The starting design is a 93-residue minibinder that rests two of its helices against its target, a VRR-NUC domain-containing protein from Treponema primitia.

Target sequence: MSNTPESKVLRACLKFLEDMGFYAWRNGVGAIQIRPGQFYRFGKPGSSDILGVLPGGKVLAVECKADKGRLSDIQKEFLKAVESLGGVVVVARSTKDIEKILCERGYLKTGILNFGE

Starting binder: QLDEEFLKHIFGKQLRFILKIAKREIKKLKEKGASKEEIKKLERLLRRLERAAQRYFRYVSSPDSSDFEKHYDEAIKEFKKLKKAIKRVKKKL

The two are predicted to dock like this:
Amino acid sequence: MSNTPESKVLRACLKFLEDMGFYAWRNGVGAIQIRPGQFYRFGKPGSSDILGVLPGGKVLAVECKADKGRLSDIQKEFLKAVESLGGVVVVARSTKDIEKILCERGYLKTGILNFGE
Amino acid sequence: QLDEEFLKHIFGKQLRFILKIAKREIKKLKEKGASKEEIKKLERLLRRLERAAQRYFRYVSSPDSSDFEKHYDEAIKEFKKLKKAIKRVKKKL
Repeated sequence: MSNTPESKVLRACLKFLEDMGFYAWRNGVGAIQIRPGQFYRFGKPGSSDILGVLPGGKVLAVECKADKGRLSDIQKEFLKAVESLGGVVVVARSTKDIEKILCERGYLKTGILNFGE
Repeated sequence: QLDEEFLKHIFGKQLRFILKIAKREIKKLKEKGASKEEIKKLERLLRRLERAAQRYFRYVSSPDSSDFEKHYDEAIKEFKKLKKAIKRVKKKL
């Protein structure tokens, strides 16, 4: 498993969502070489690193970024599509970003991680 | 109903996480040298939160648990009190 700053954000966010009881999973997008010069591609390009389903059947999409990471155009397009269809989207640089949106949307009653850090 | 049972599950997991985090924060403050009086106050508030969480868990196990949000809200009120007290002690250190 990778140990990049972005993958650390992903693991922390997924663990936070699971600890809070939300239905969420890591979403895979990529390619696997099946033979020299031939690749099998999987997943929807631009789709977020974490996907989930919130109460009421709404899609949750979390794009994980390191501090200085930027969204690509196809990542922006995916998030806009989810949001326009009634889903909840967030670009997360830490678990606090997810906590904030979930509180704002009423899925958490109070900030749990906010102990004055 | 299915939605209701899922919400009961979500709220239960959140209360367990809240208790874990609150205990960890109090331990950190003890290690950082918070006074015995301050720690005693925090531990009294933690016990109030624990009792409210136990009332929630017992209630949702009963046959008619339609008022589960009320009991969850009671536990959240105790957590907010504890959170505020923890922040006050942190600011002094």

Every structure and binding outcome here is a computed prediction, and none has been checked by experiment.

On the binder's first helix, F6, L7 and I10 gather around the target's P55, while Q14 hydrogen-bonds to the backbone of target M20. Farther along, binder F17 and I18 meet target I112, and binder I21 and E25 meet target F115. The third helix follows the target loop that holds both those residues. There, binder D73 forms a salt bridge with target K109, binder F79 lies against target T110, I112 and F115, and binder K83 hydrogen-bonds to target T110 and the backbone of G111.

Each candidate is made by editing the best binder so far, called the template, and is compared with it.

Q: What's K80E likely to do to binding?

A: Likely enhance it. The lysine, on the third helix, only grazes target K109 and T110, whereas glutamate makes a hydrogen bond to T110. Removing a positive charge near K109 may help as well. Although binder I76 loses its contact with K109, this candidate becomes the template.

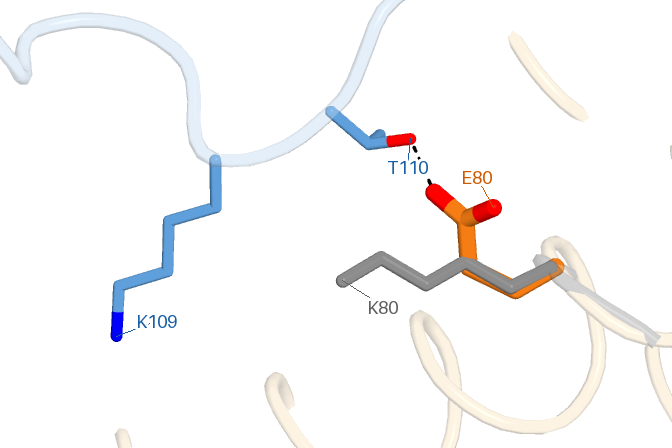
K80E beside target K109 and T110, with the old side chain in gray, the new one in orange and target residues in blue. These views use one predicted model apiece and draw its polar contacts as dashes; the text follows the consensus of the predictions, so the two can differ.

Q: Does the I10M variant weaken or strengthen the binder's association with the target?

A: It strengthens the predicted association. In the template, this first-helix isoleucine touches target G21 and P55. Methionine keeps both and adds F22, plausibly because its longer, flexible chain reaches farther across the surface. Binder F6 also gains target Y23, and binder I21 gains target I112. The edit is carried forward.

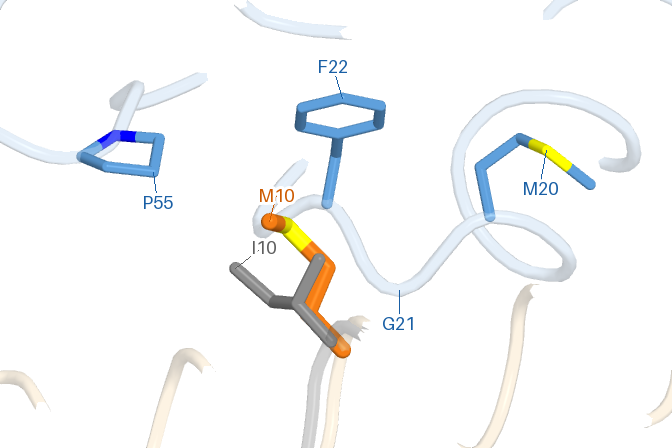
I10M with target M20, G21, F22 and P55.

Q: K87I: keep or toss, binding-wise?

A: Either, since predicted binding is about the same. Late in the third helix, both side chains lie against target F115 and G116, suggesting that lysine's carbon chain does much the same job as isoleucine. Binder I21 loses touch with target I112. The template keeps K87.

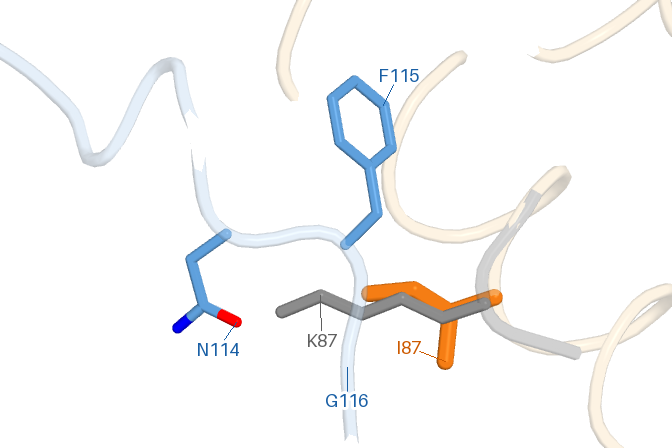
K87I with target N114, F115 and G116.

Q: Should K83F be considered a gain-of-binding variant?

A: No, it is predicted to lose a great deal of binding. Phenylalanine sits against target N114 and F115, but its ring cannot replace the lysine's hydrogen bonds to T110 and the G111 backbone. Binder F17 also loses target L113, and binder I21 and F79 lose target I112. The lysine's bonds may hold this loop in place for those other contacts, and K83 stays.

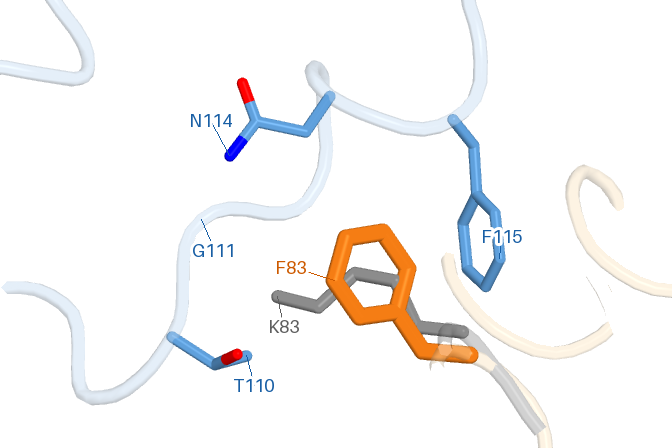
K83F with target T110, G111, N114 and F115.

Q: What is E80Y likely to do to binding?

A: Likely diminish it sharply. Tyrosine still hydrogen-bonds to target T110, now through that residue's backbone, but contacts shift elsewhere. New ones form with target K109, F115 and G116, while binder F17 loses target D19 and L113, and binder I21 loses target I112. The bulky ring may disturb the fit, and the missing negative charge could matter too. The template keeps E80.

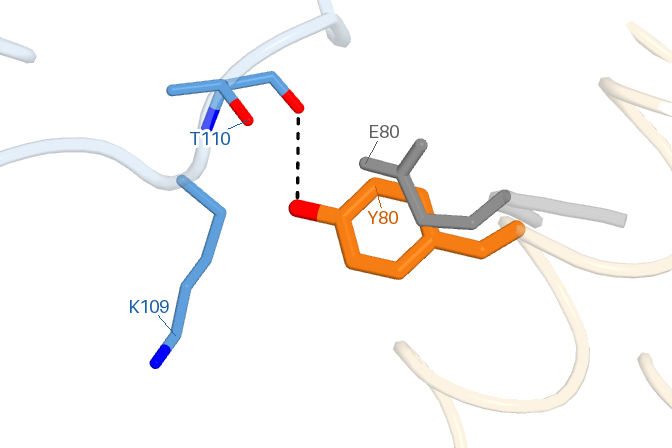
E80Y with target K109 and T110.

Q: Does F79H weaken or strengthen the association?

A: It weakens it in the model. The third-helix phenylalanine rests on target T110, I112 and F115, whereas histidine only brushes I112. Binder K87 also loses target G116. A more polar ring is probably a poor match for this greasy patch, and the edit is dropped.

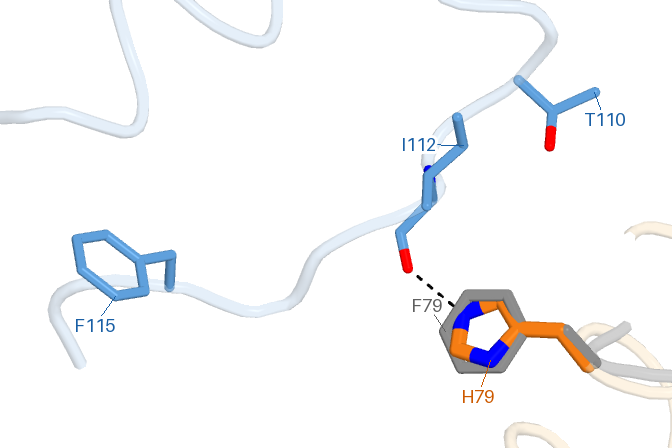
F79H with target T110, I112 and F115.

Q: Keep or toss Q14M, as far as binding goes?

A: Toss; predicted binding is far worse. Glutamine lies against target M20 and hydrogen-bonds to its backbone, a bond that methionine's side chain cannot reproduce. That bond may help position the first helix, though this candidate cannot be placed reliably on the target, so there are no new contacts to inspect.

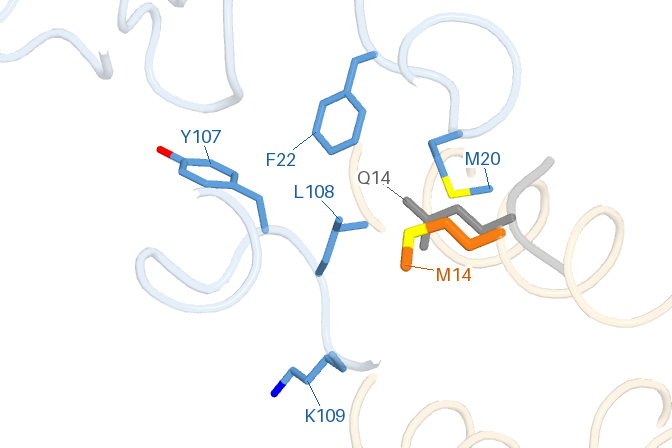
Q14M with target M20, F22, Y107, L108 and K109.

Q: Should Q14L+I18D+F79T+K87L count as a gain-of-binding variant?

A: No, the predicted loss is large, and no trustworthy bound arrangement emerges. Leucine at 14 lacks the amide that bonds to target M20, while I18D and F79T put charged or polar groups where hydrophobic ones meet target I112. K87L changes a neighbor of target F115. The blame cannot be pinned on one edit, and none is kept.

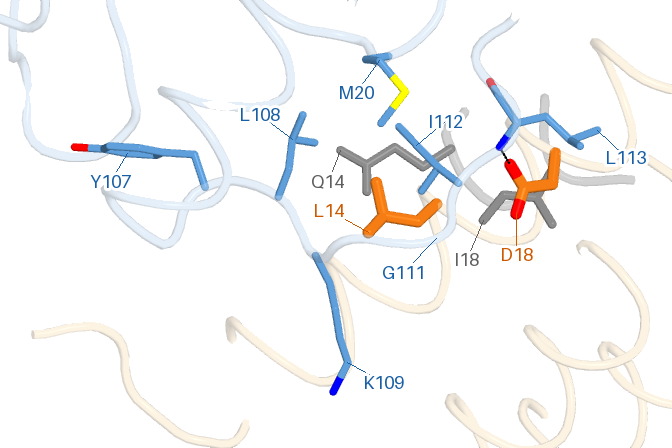
Q14L and I18D with target M20, Y107, L108, K109, G111, I112 and L113.

Q: What's F6K+E80Q likely to do to binding?

A: Likely diminish it a lot. Binder F6 leans on target Y23, but lysine finds no lasting partner. At position 80, the hydrogen bond to target T110 fades to a glancing touch, even though glutamine is close to glutamate in size. Either loss could contribute, and the template is unchanged.

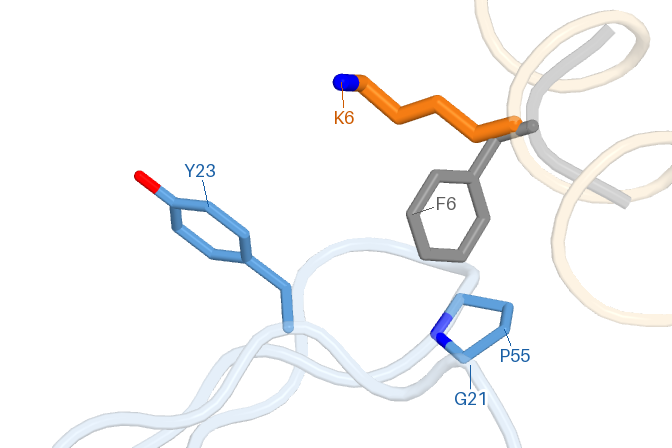
F6K with target G21, Y23 and P55.

Q: Does Q14E+E69I+E80D+K83R weaken or strengthen the association?

A: It greatly weakens the predicted association, leaving the binder's position uncertain. All four edits alter polar contacts. Q14E removes the hydrogen-bond donor facing target M20, and E69I removes the charge that pairs with target K109. E80D shortens one partner of target T110, and K83R enlarges another. Their separate effects are unknown, and the candidate is set aside.

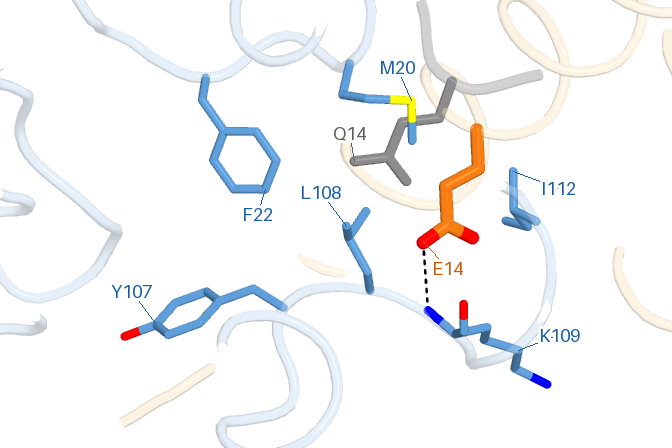
Q14E with target M20, F22, Y107, L108, K109 and I112.

Q: Q1S+D3L: keep or toss, binding-wise?

A: Keep; predicted binding improves. Position 1 is in the binder's opening loop and position 3 is early in its first helix. Neither holds a lasting contact with the target before or after, so the contacts do not explain the gain. Both edits join the template.

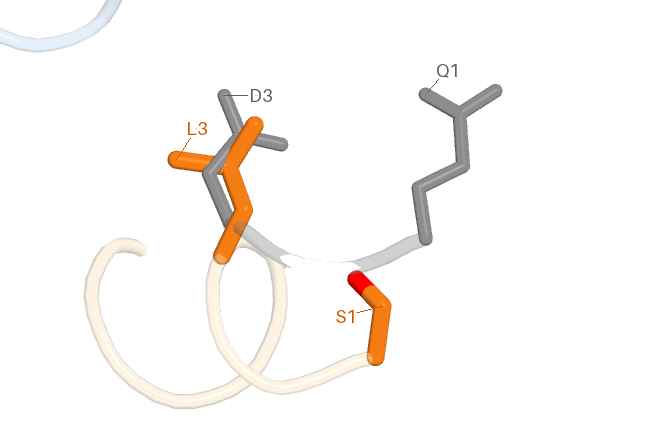
Q1S and D3L, with no target residue close enough to be drawn.

Q: Is F6Y a gain-of-binding variant?

A: No, the predicted effect is about neutral. Phenylalanine rests against target Y23, while tyrosine, with its added hydroxyl, hydrogen-bonds to the backbones of G21 and Y23. The new bonds may only repay the cost of taking those polar groups out of water. F6 stays.

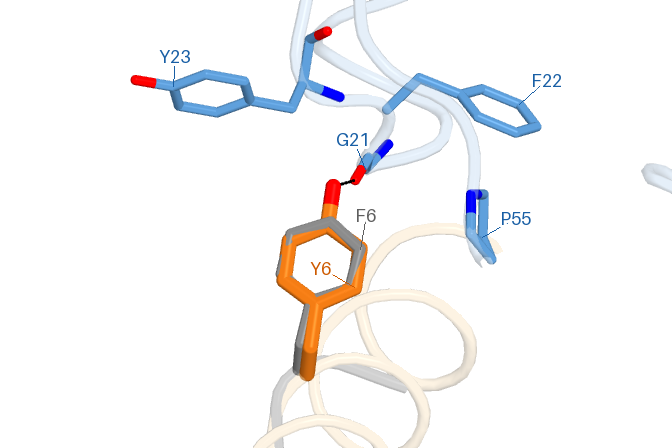
F6Y with target G21, F22, Y23 and P55.

Q: What is F6L+I18T+E25N+E80A likely to do to binding?

A: Likely diminish it. Binder T18 and N25 retain the contacts with target I112 and F115, respectively. However, L6 gives up target Y23, A80 cannot hydrogen-bond to target T110, and binder K87 slips away from target N114 and G116. That makes positions 6 and 80 the natural suspects, though neither is tested alone here. The edits are discarded.

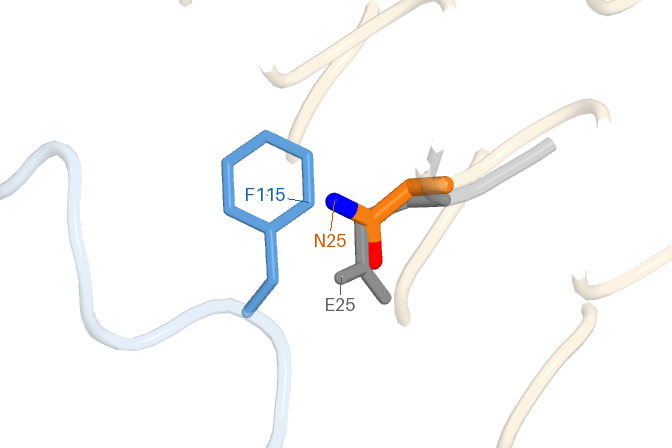
E25N with target F115.

Q: Does M10V weaken or strengthen the binder's hold on the target?

A: It weakens the modelled hold severely. Methionine spans target G21, F22 and P55, while valine merely skims M20 and G21. Binder K87 also loses target N114. Together with the earlier isoleucine, this suggests that reach matters at position 10 and that short, branched side chains fill the space less well. M10 remains.

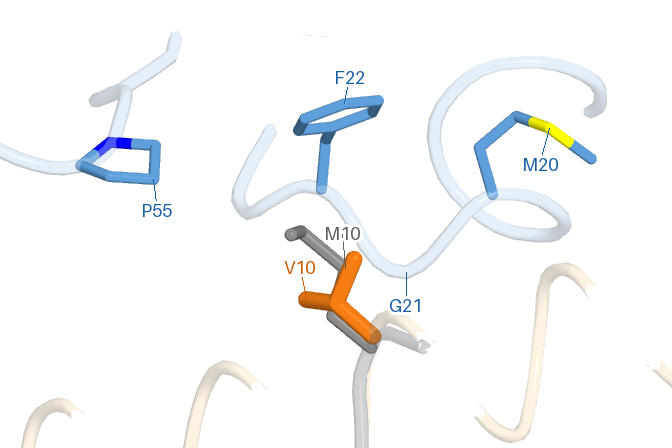
M10V with target M20, G21, F22 and P55.

Q: For binding, is E25K one to keep or toss?

A: Either; predicted binding hardly moves. Both side chains lie against target F115, presumably through their carbon stems, which would explain why the charge matters little. Binder K90 gains a salt bridge with target E117, while binder K87 loses target N114. The template keeps E25.

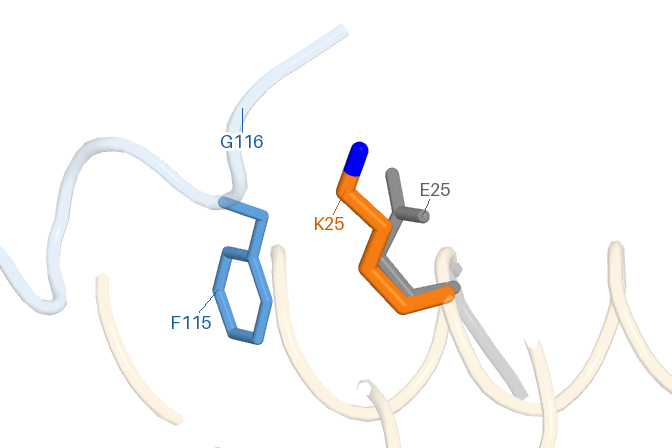
E25K with target F115 and G116.

Q: Should A22V+E25K+F79V+K87I be considered a gain-of-binding variant?

A: Yes, it is predicted to gain binding. On the first helix, V22 reaches target I112, where alanine has no lasting contact. On the third, V79 only grazes target T110 and I112 and gives up F115. Binder K25 still meets target F115, and I87 keeps target F115 and G116 but not N114. Elsewhere, binder F17 gains target F16, binder K90 pairs with target E117, and binder I21 loses target F115.

E25K and K87I are each about neutral alone, which hints that the valines matter. Perhaps added bulk at 22 makes up for a smaller, still nonpolar residue at 79, but no candidate isolates that trade. All four edits are carried forward.

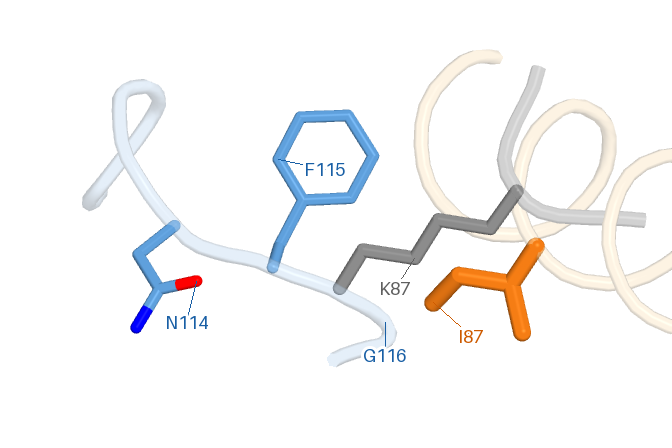
K87I with target N114, F115 and G116.

That candidate is the best design overall, carrying Q1S+D3L+I10M+A22V+E25K+F79V+K80E+K87I. Its predicted binding is far better than the starting design's, and its interface is modelled with confidence.

Final binder: SLLEEFLKHMFGKQLRFILKIVKRKIKKLKEKGASKEEIKKLERLLRRLERAAQRYFRYVSSPDSSDFEKHYDEAIKEVEKLKKAIIRVKKKL

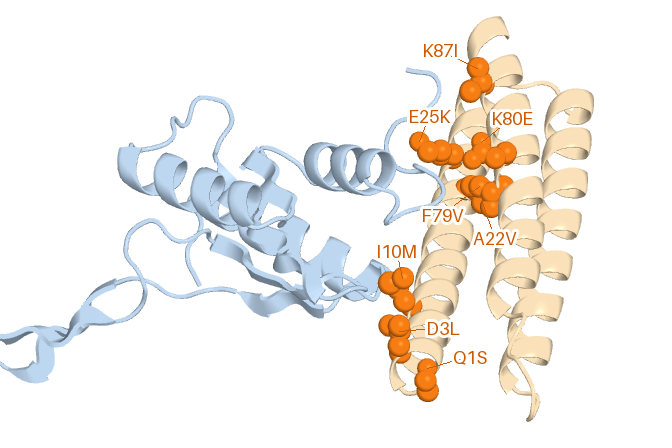
The whole final complex, with the target in pale blue, the binder in pale orange and side chains that differ from the start as orange spheres.

So what does this target want from a binder? The predictions favor hydrophobic cover for two patches, supported by a few well-placed polar contacts. The patch around target G21, F22, Y23 and P55 prefers a long, flexible methionine at binder position 10 and accepts either phenylalanine or tyrosine at 6. The patch around target I112 and F115 is covered by binder F17, I18, I21, V22 and I86. Position 79 appears to suit a nonpolar residue, with valine supported only alongside its companion edits. Position 25 takes glutamate or lysine, and 87 takes lysine or isoleucine.

Among the polar contacts, the predictions favor glutamine at binder position 14 for the backbone of target M20, glutamate at 80 for target T110, and lysine at 83 for target T110 and G111. Salt bridges flank the loop, from binder E69 and D73 to target K109 and from binder K90 to target E117. The moves to avoid are swapping the hydrogen-bonding residues at 14, 80 or 83 for greasy or aromatic ones, shortening position 10, and putting histidine at 79. Losing the ring at 6 also looks risky, though that evidence comes only from combined edits.